The target was fucose mutarotase from Boreoeutheria, an enzyme that interconverts the alpha and beta forms of L-fucose.

Target sequence: MVVLKGVPALLSPELLFALARMGHGDEIVLADVNFPSSSICRGGPEEIRADGLGIPQLLEAVLQLLPLDTYVQSPAMVMELVPSDRKSGLLTPVWTSYQSILSRAGYEFSLGMGRFAFYERAKKAFAVVATGETALYGNLILKKGVLAPKDLC

The starting design, a 63-residue minibinder with two helices: PSPRLRRLYREERRLDRRIARLMAEIVRAGGDVAALNARLSALYAQGERLDRRISEQEERDAQ

This is the structural model for those sequences.
């Protein structure tokens, strides 16, 4: 827990440090419990633990600090269902939460890419946040943007 | 699902097991993982092709 004025308390010191160190265009993954965070991070990204946190609550907190990239159409993306899960009608209600949270922050949410392209992109991320989110297909990539000069102190 | 689509789903499961085993090997590796990650990327490319074939077959089966 972090006790700082203007900072959501659920953001860990490790996560705050990562968010601050990310540059424009760097990406961070909010990973559900089924994501292969340990193997992905062996090749590059920093692995940050956020056990016990859901992704919707974490996303709300992160967006209070992290500007998303407005030079791309979709700075927030999920992994598409694999064909067999799509055919079986698997529901992904957590995506409704993401849409609501991102829309309130002024960003668009879209389907990003197939699972293998998602894994390749995740290997290049700045960090992967391993959460306690149990929703299937909960993984979310965020691309950091910039703050306009008026928003800097 | 058609016999061809069922065969493709079996291929998908087999590929997923190969990927899971390689990911476990990456976690256990005591040194540089660059070669293992290159092998993993090759499996991802196979998976992308397989997912395209599955989607095309699902469309054909729906016609």
């Amino acid at each position: 827990m972090v006790v700082l004025k203007g900072v959501p308390a659920l953001l860990s010191p490790e996560l705050l440090f990562a968010l601050a160190r990310m540059g424009h265009g760097d990406e961070i993954v909010l990973a559900d419990v089924n994501f292969p965070s340990s193997s992905i991070c062996r090749g590059g990204p920093e692995e940050i633990r956020a056990d016990g946190l859901g992704i919707p609550q974490l996303l709300e907190a992160v967006l209070q600090l992290l500007p998303l990239d407005t030079y791309v159409q979709s700075p927030a993306m999920v992994m598409e269902l694999v064909p067999s899960d799509r055919k079986s009608g698997l529901l992904t209600p957590v995506w409704t939460s993401y849409q609501s949270i991102l829309s309130r922050a002024g960003y668009e949410f879209s389907l990003g890419m197939g699972r293998f392209a998602f894994y390749e992109r995740a290997k290049k991320a700045f960090a992967v946040v391993a959460t306690g989110e149990t929703a299937l297909y909960g993984n979310l990539i965020l691309k950091k943007g910039v703050l306009a000069p008026k928003d800097l102190c | 699902p058609s016999p061809r689509l069922r065969r493709l789903y079996r291929e998908e499961r087999r590929l997923d097991r190969r990927i899971a085993r390689l990911m476990a090997e990456i976690v256990r590796a005591g040194g540089d993982v660059a070669a293992l990650n290159a092998r993993l990327s090759a499996l991802y490319a196979q998976g992308e092709r397989l997912d395209r074939r599955i989607s095309e077959q699902e469309e054909r089966d729906a016609q």

The site on the target had three parts: P36, S39 and R42 at one end, a helix bearing R115, F116, Y119, E120 and K123 in the middle, and P83, S84, R86 and K87 at the other end. All structures and binding outcomes here were computed, and none was measured. Each mutant was built on the best design so far, called the reference, and compared with it.

Mutant 1, with M23->H and V33->I, was a stronger predicted hit than the starting design. Binder H23 kept methionine's contacts with target P36 and S39, lost Y119, and used its polar ring to hydrogen-bond to S39. Binder I33 lay against target R42 as valine had, although binder G31 lost its backbone hydrogen bond to that arginine. Neither swap could be credited alone, and both were carried forward.

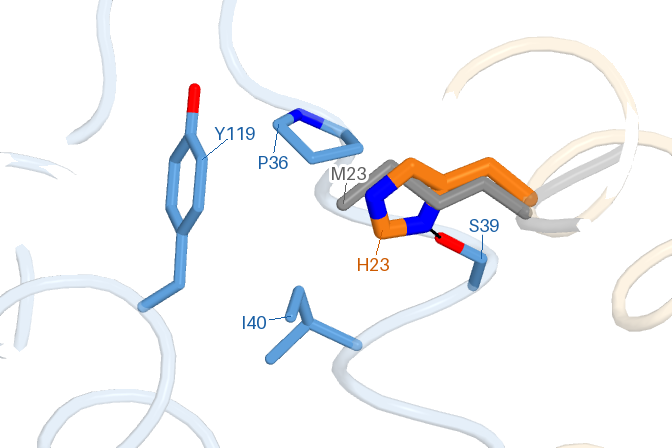
M23->H beside target P36, S39, I40 and Y119, with the old side chain gray, the new one orange and target residues blue. In every panel, a dashed line is a polar contact in that particular model; the text goes by what most predictions agree on, which may be fewer bonds.

Mutant 2 carried I19->Y and G47->V. Predicted verdict: a severely impaired binder. In the reference, binder I19 rested on target F116 and binder G47 just grazed it, but the mutant could not be placed reliably. Added bulk may have crowded that ring. The reference stood.

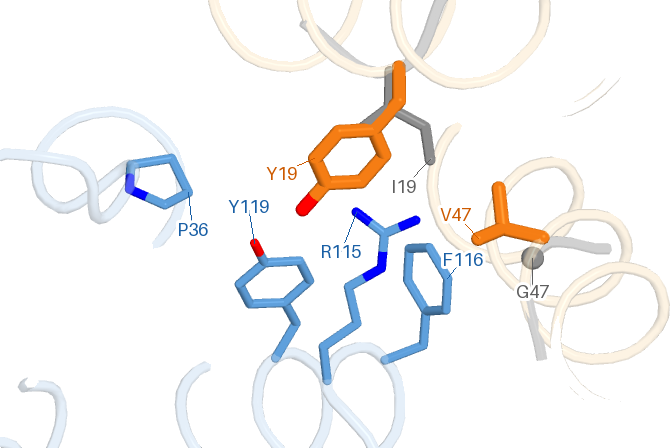
I19->Y and G47->V laid onto the reference pose, with target P36, R115, F116 and Y119.

Mutant 3, with P1->D and N37->D, outperformed the reference in modelled binding. Binder P1 had made no lasting contact, whereas D1 formed a salt bridge with target K87. Binder N37 had only brushed target G43 and K123, and its replacement bridged to that lysine. The binder's G31 bond also returned. Pairing acids with lysines probably helped, and both swaps were kept.

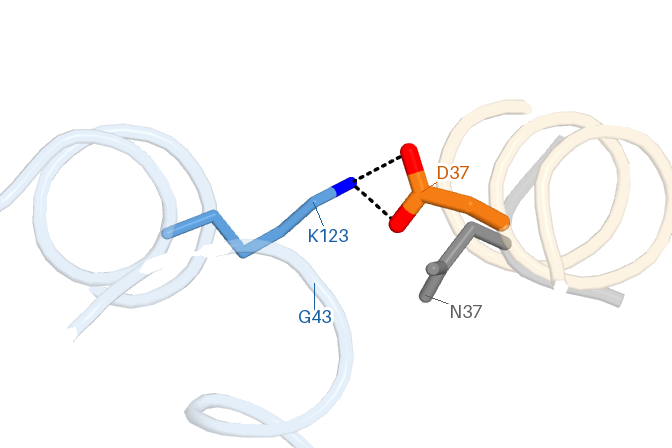
N37->D beside target G43 and K123.

The predicted affinity conferred by I19->F and S55->Y in mutant 4 trailed that of the reference. Binder F19 stayed on target F116. Binder Y55 leaned on target P83 and R86, which serine had scarcely reached, and hydrogen-bonded to E80. However, binder E12 traded its salt bridge to target R115 for contacts with V82 and S84, while binder S41 and E58 lost target E120 and P83, respectively. Those losses may have outweighed the gains.

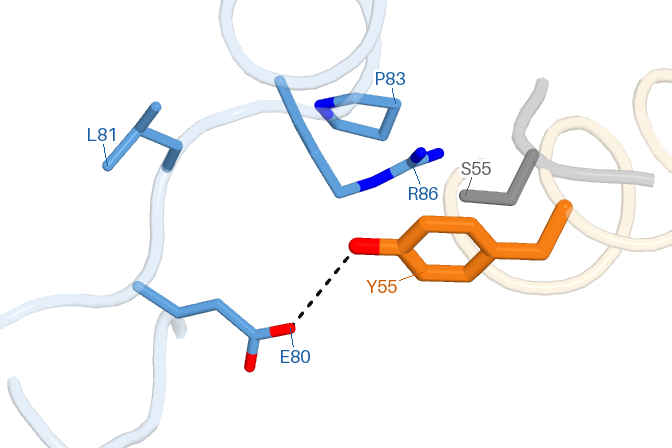
S55->Y among target E80, L81, P83 and R86.

Mutant 5, with D16->E and E58->I, was a stronger predicted hit than the reference. The longer acid at binder position 16 kept the salt bridge to target R115. Binder I58 touched target P83 and K87 as glutamate had, but a nonpolar side chain plausibly suited the proline ring and lysine's carbon chain better. Both swaps entered the reference.

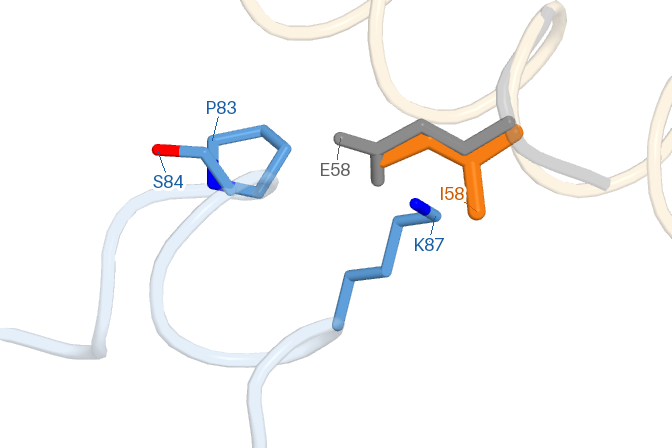
E58->I beside target P83, S84 and K87.

Mutant 6 carried H23->E and D61->E. Predicted verdict: an equivalent binder. Binder H23, by now without its hydrogen bond, sat against target P36 and S39, and glutamate did likewise. Neither acid at binder position 61 engaged the target steadily. The swaps were not kept.

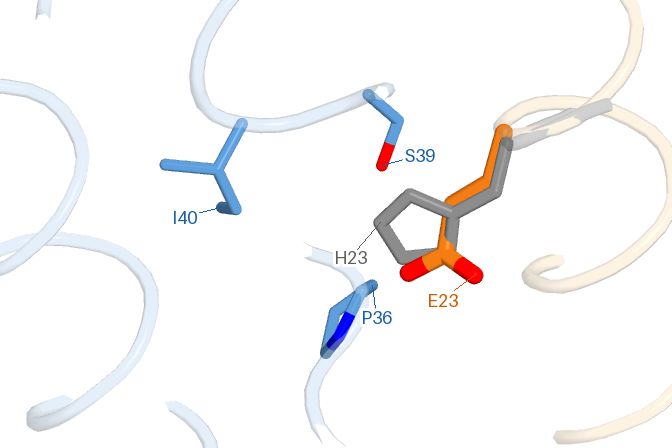
H23->E beside target P36, S39 and I40.

Mutant 7, with E16->D and I33->R, underperformed the reference in modelled binding. Binder D16 still bridged to target R115. Binder R33 remained against target R42 and hydrogen-bonded to its backbone, but binder I26 and G31 lost their own backbone bonds to that residue. A second arginine may have unsettled the binder's turn around it.

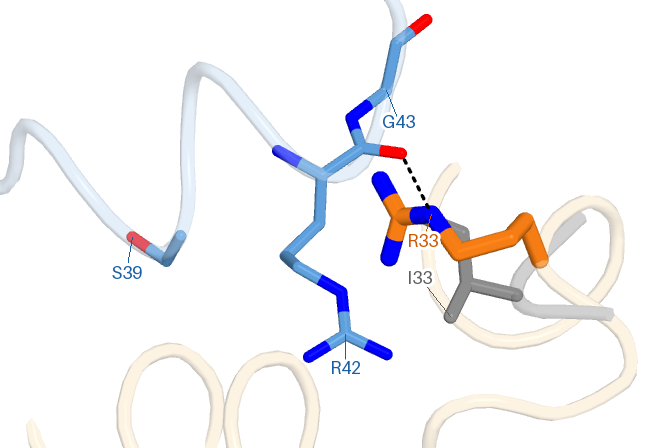
I33->R beside target S39, R42 and G43.

The computed affinity with D37->Y and S41->I in mutant 8 fell below that of the reference. Binder Y37 hydrogen-bonded to the backbone of target S39, I40 and G43 and lay against G43 and K123, but the salt bridge was gone. Binder I41 could not reproduce serine's hydrogen bonds to target E120 and K123, and the binder's G31 bond disappeared. These charged target residues seemed to prefer polar partners.

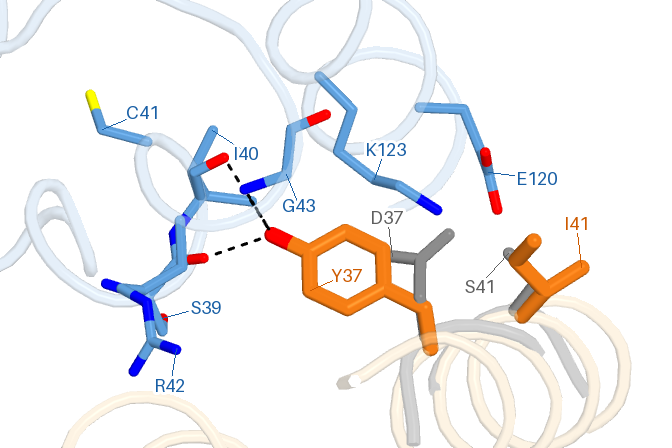
D37->Y and S41->I with target S39 through G43, E120 and K123.

Mutant 9, with I33->F and G47->E, was a far weaker predicted hit than the reference. No dependable pose emerged to show what became of binder I33's contact with target R42. As in mutant 2, a side chain had replaced the binder glycine next to target F116, suggesting little room there.

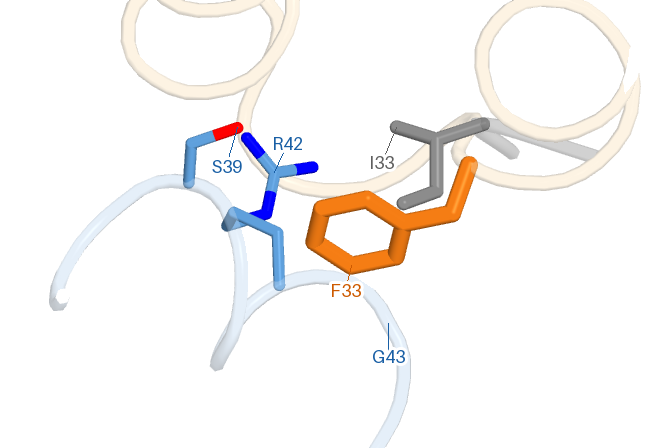
I33->F laid onto the reference pose, with target S39, R42 and G43.

Mutant 10 carried Y44->H and E48->V. Predicted verdict: an equivalent binder. Binder H44 kept tyrosine's contacts with target F116, Y119 and E120 and added a hydrogen bond to E120, so a smaller ring apparently sufficed. Binder position 48 only skimmed the target with either side chain. The reference was unchanged.

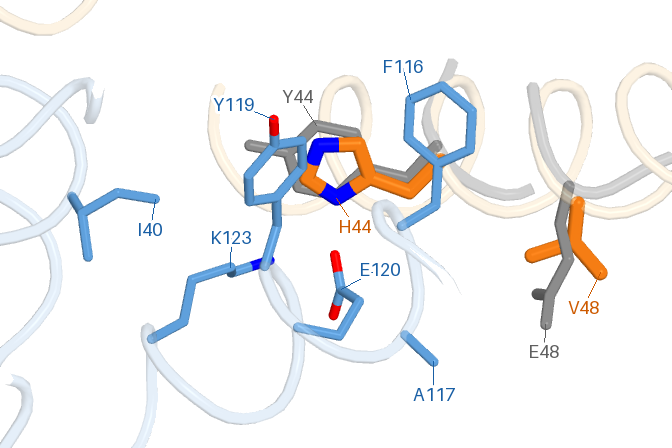
Y44->H and E48->V with target F116, A117, Y119, E120 and K123.

Mutant 11, with H23->T and G47->E, greatly underperformed the reference in modelled binding. Its placement was too uncertain to assign contacts. Binder position 23, facing target P36 and S39, had accepted other side chains, whereas every mutant lacking binder G47 had fared badly. Losing glycine was the likelier cause, though it was never tested alone.

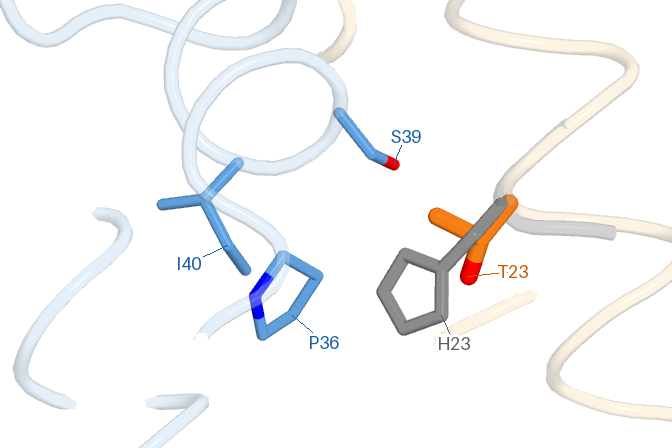
H23->T laid onto the reference pose, with target P36, S39 and I40.

The predicted affinity conferred by H23->Y and I33->V in mutant 12 roughly equalled that of the reference. Binder Y23 still covered target P36 and S39, adding a backbone hydrogen bond to the serine, and binder V33 still met target R42. Preserved packing may explain the tie. Neither swap was kept.

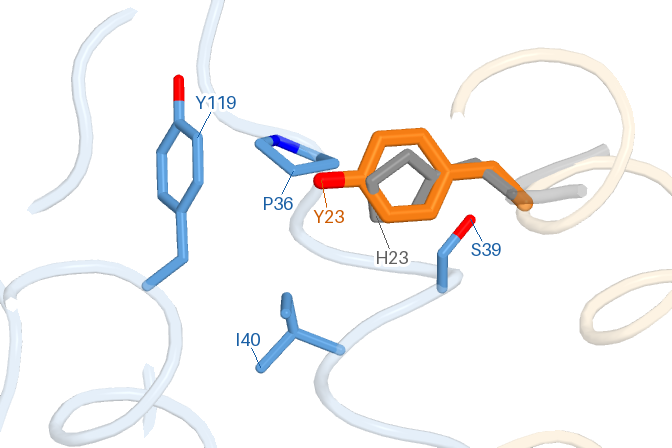
H23->Y beside target P36, S39, I40 and Y119.

Mutant 13, with D1->A and L5->F, was a weaker predicted hit than the reference. Binder A1 lost the salt bridge to target K87, while binder F5 pressed against that lysine, which leucine had hardly touched. The extra packing apparently could not replace the charge pair.

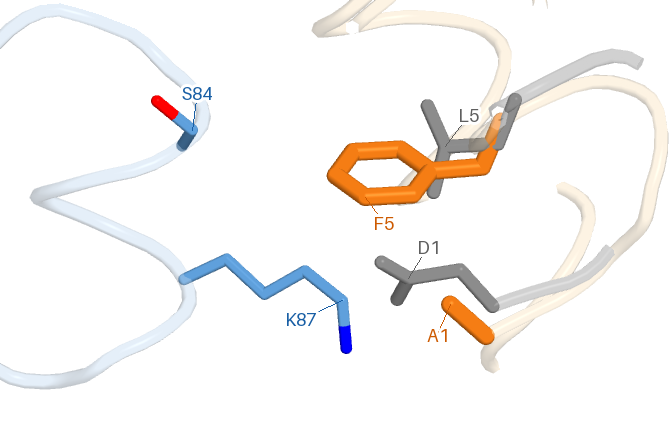
L5->F and D1->A with target S84 and K87.

Mutant 14 carried I33->M and I58->L. Predicted verdict: an impaired binder. Binder M33 stayed on target R42, and binder L58 on target P83 and K87. Yet the binder lost its D1 salt bridge and its I26 and G31 backbone bonds. Side chains branched near the backbone may have held both ends in place better.

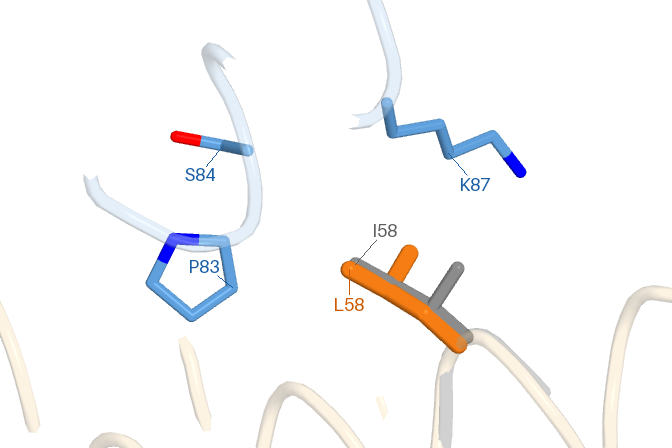
I58->L beside target P83, S84 and K87.

Mutant 15, with I33->A and E48->R, underperformed the reference in modelled binding. Binder A33 no longer reached target R42, and the binder's G31 bond went too. Binder R48, like glutamate, made only glancing contacts near target F116 and A117. Lost packing was a plausible cause, though the charge reversal could have contributed.

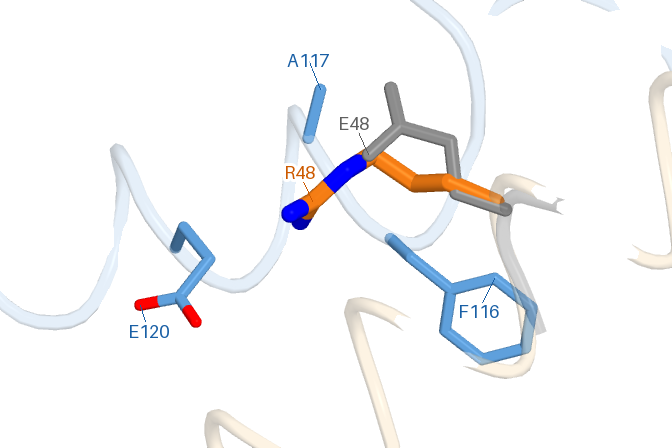
E48->R beside target F116, A117 and E120.

The computed affinity with Y44->K and S55->F in mutant 16 trailed far behind that of the reference. The binder gave up the ring that had covered target F116, Y119 and E120, and gained bulk near target P83 and R86. Without a trustworthy pose, contacts could not show which mattered more.

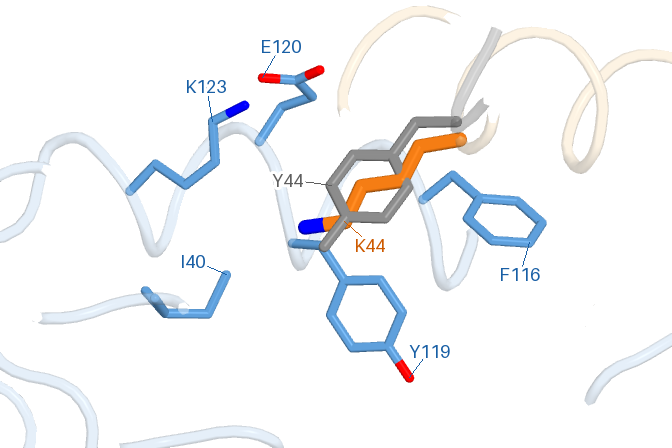
Y44->K laid onto the reference pose, with target F116, Y119, E120 and K123.

Mutant 17, with H23->R and D37->H, was a predicted hit comparable to the reference. Binder R23 kept the contacts with target P36 and S39. Binder H37 exchanged the salt bridge to target K123 for packing and a backbone hydrogen bond, and also bonded to the backbone of target R42. This perhaps offset the loss of the binder's A29 and G31 backbone bonds. The reference stood.

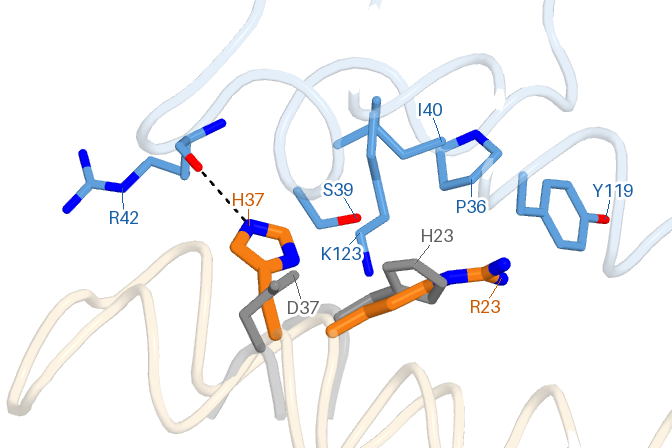
H23->R and D37->H with target P36, S39, R42, Y119 and K123.

Mutant 18 carried R28->W and Y44->R. Predicted verdict: a severely impaired binder. Binder position 28 only grazed target R42 before and after. Binder R44 kept tyrosine's neighbours and formed a salt bridge with target E120, but sat close to the like charge of target K123. Repulsion there would also fit the lysine in mutant 16.

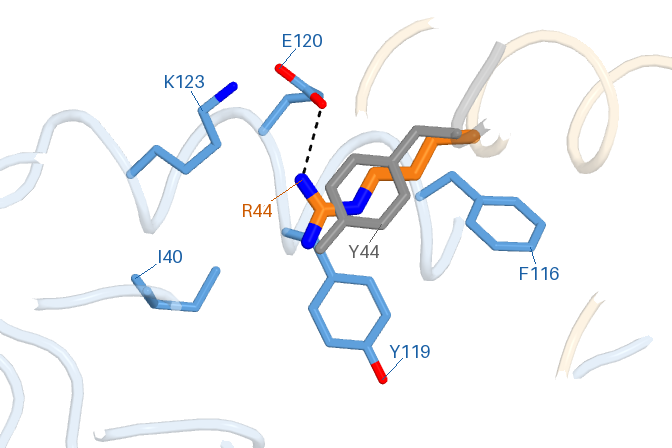
Y44->R among target I40, F116, Y119, E120 and K123.

The best design was mutant 5, predicted to bind far better than the start and with a confidently modelled interface. It carried P1->D, D16->E, M23->H, V33->I, N37->D and E58->I.

Final sequence: DSPRLRRLYREERRLERRIARLHAEIVRAGGDIAALDARLSALYAQGERLDRRISEQIERDAQ

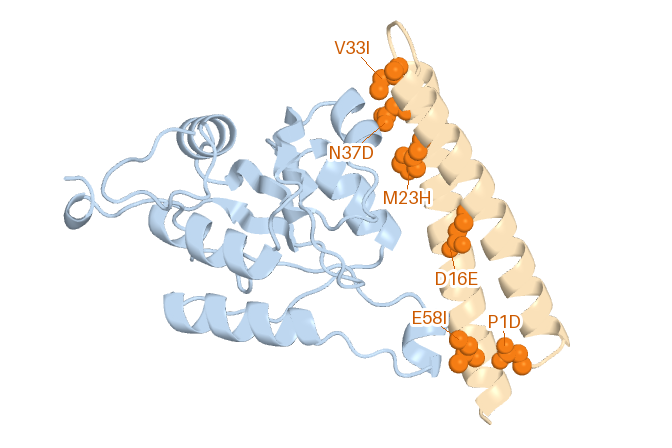
The final complex, with the target pale blue, the binder pale orange and side chains that differ from the start as orange spheres.

Overall, the predictions favored acids facing the target's basic residues: binder D1 for target K87, binder E12, E16 and D51 for target R115, and binder D37 for target K123, where histidine was also tolerated. In the middle, they favored binder I19 and a neutral ring at 44 against target F116, glycine at binder position 47, and binder S41 bonding to target E120 and K123. At the ends, they favored binder I58 on target P83 and K87, and isoleucine or valine at binder position 33, beside the turn whose backbone held target R42. Binder position 23 was permissive. Although swaps always came in pairs, the predictions argued most strongly against valine or glutamate at binder position 47 and a positive charge at 44, and also against trading charge pairs or hydrogen bonds for aromatic bulk.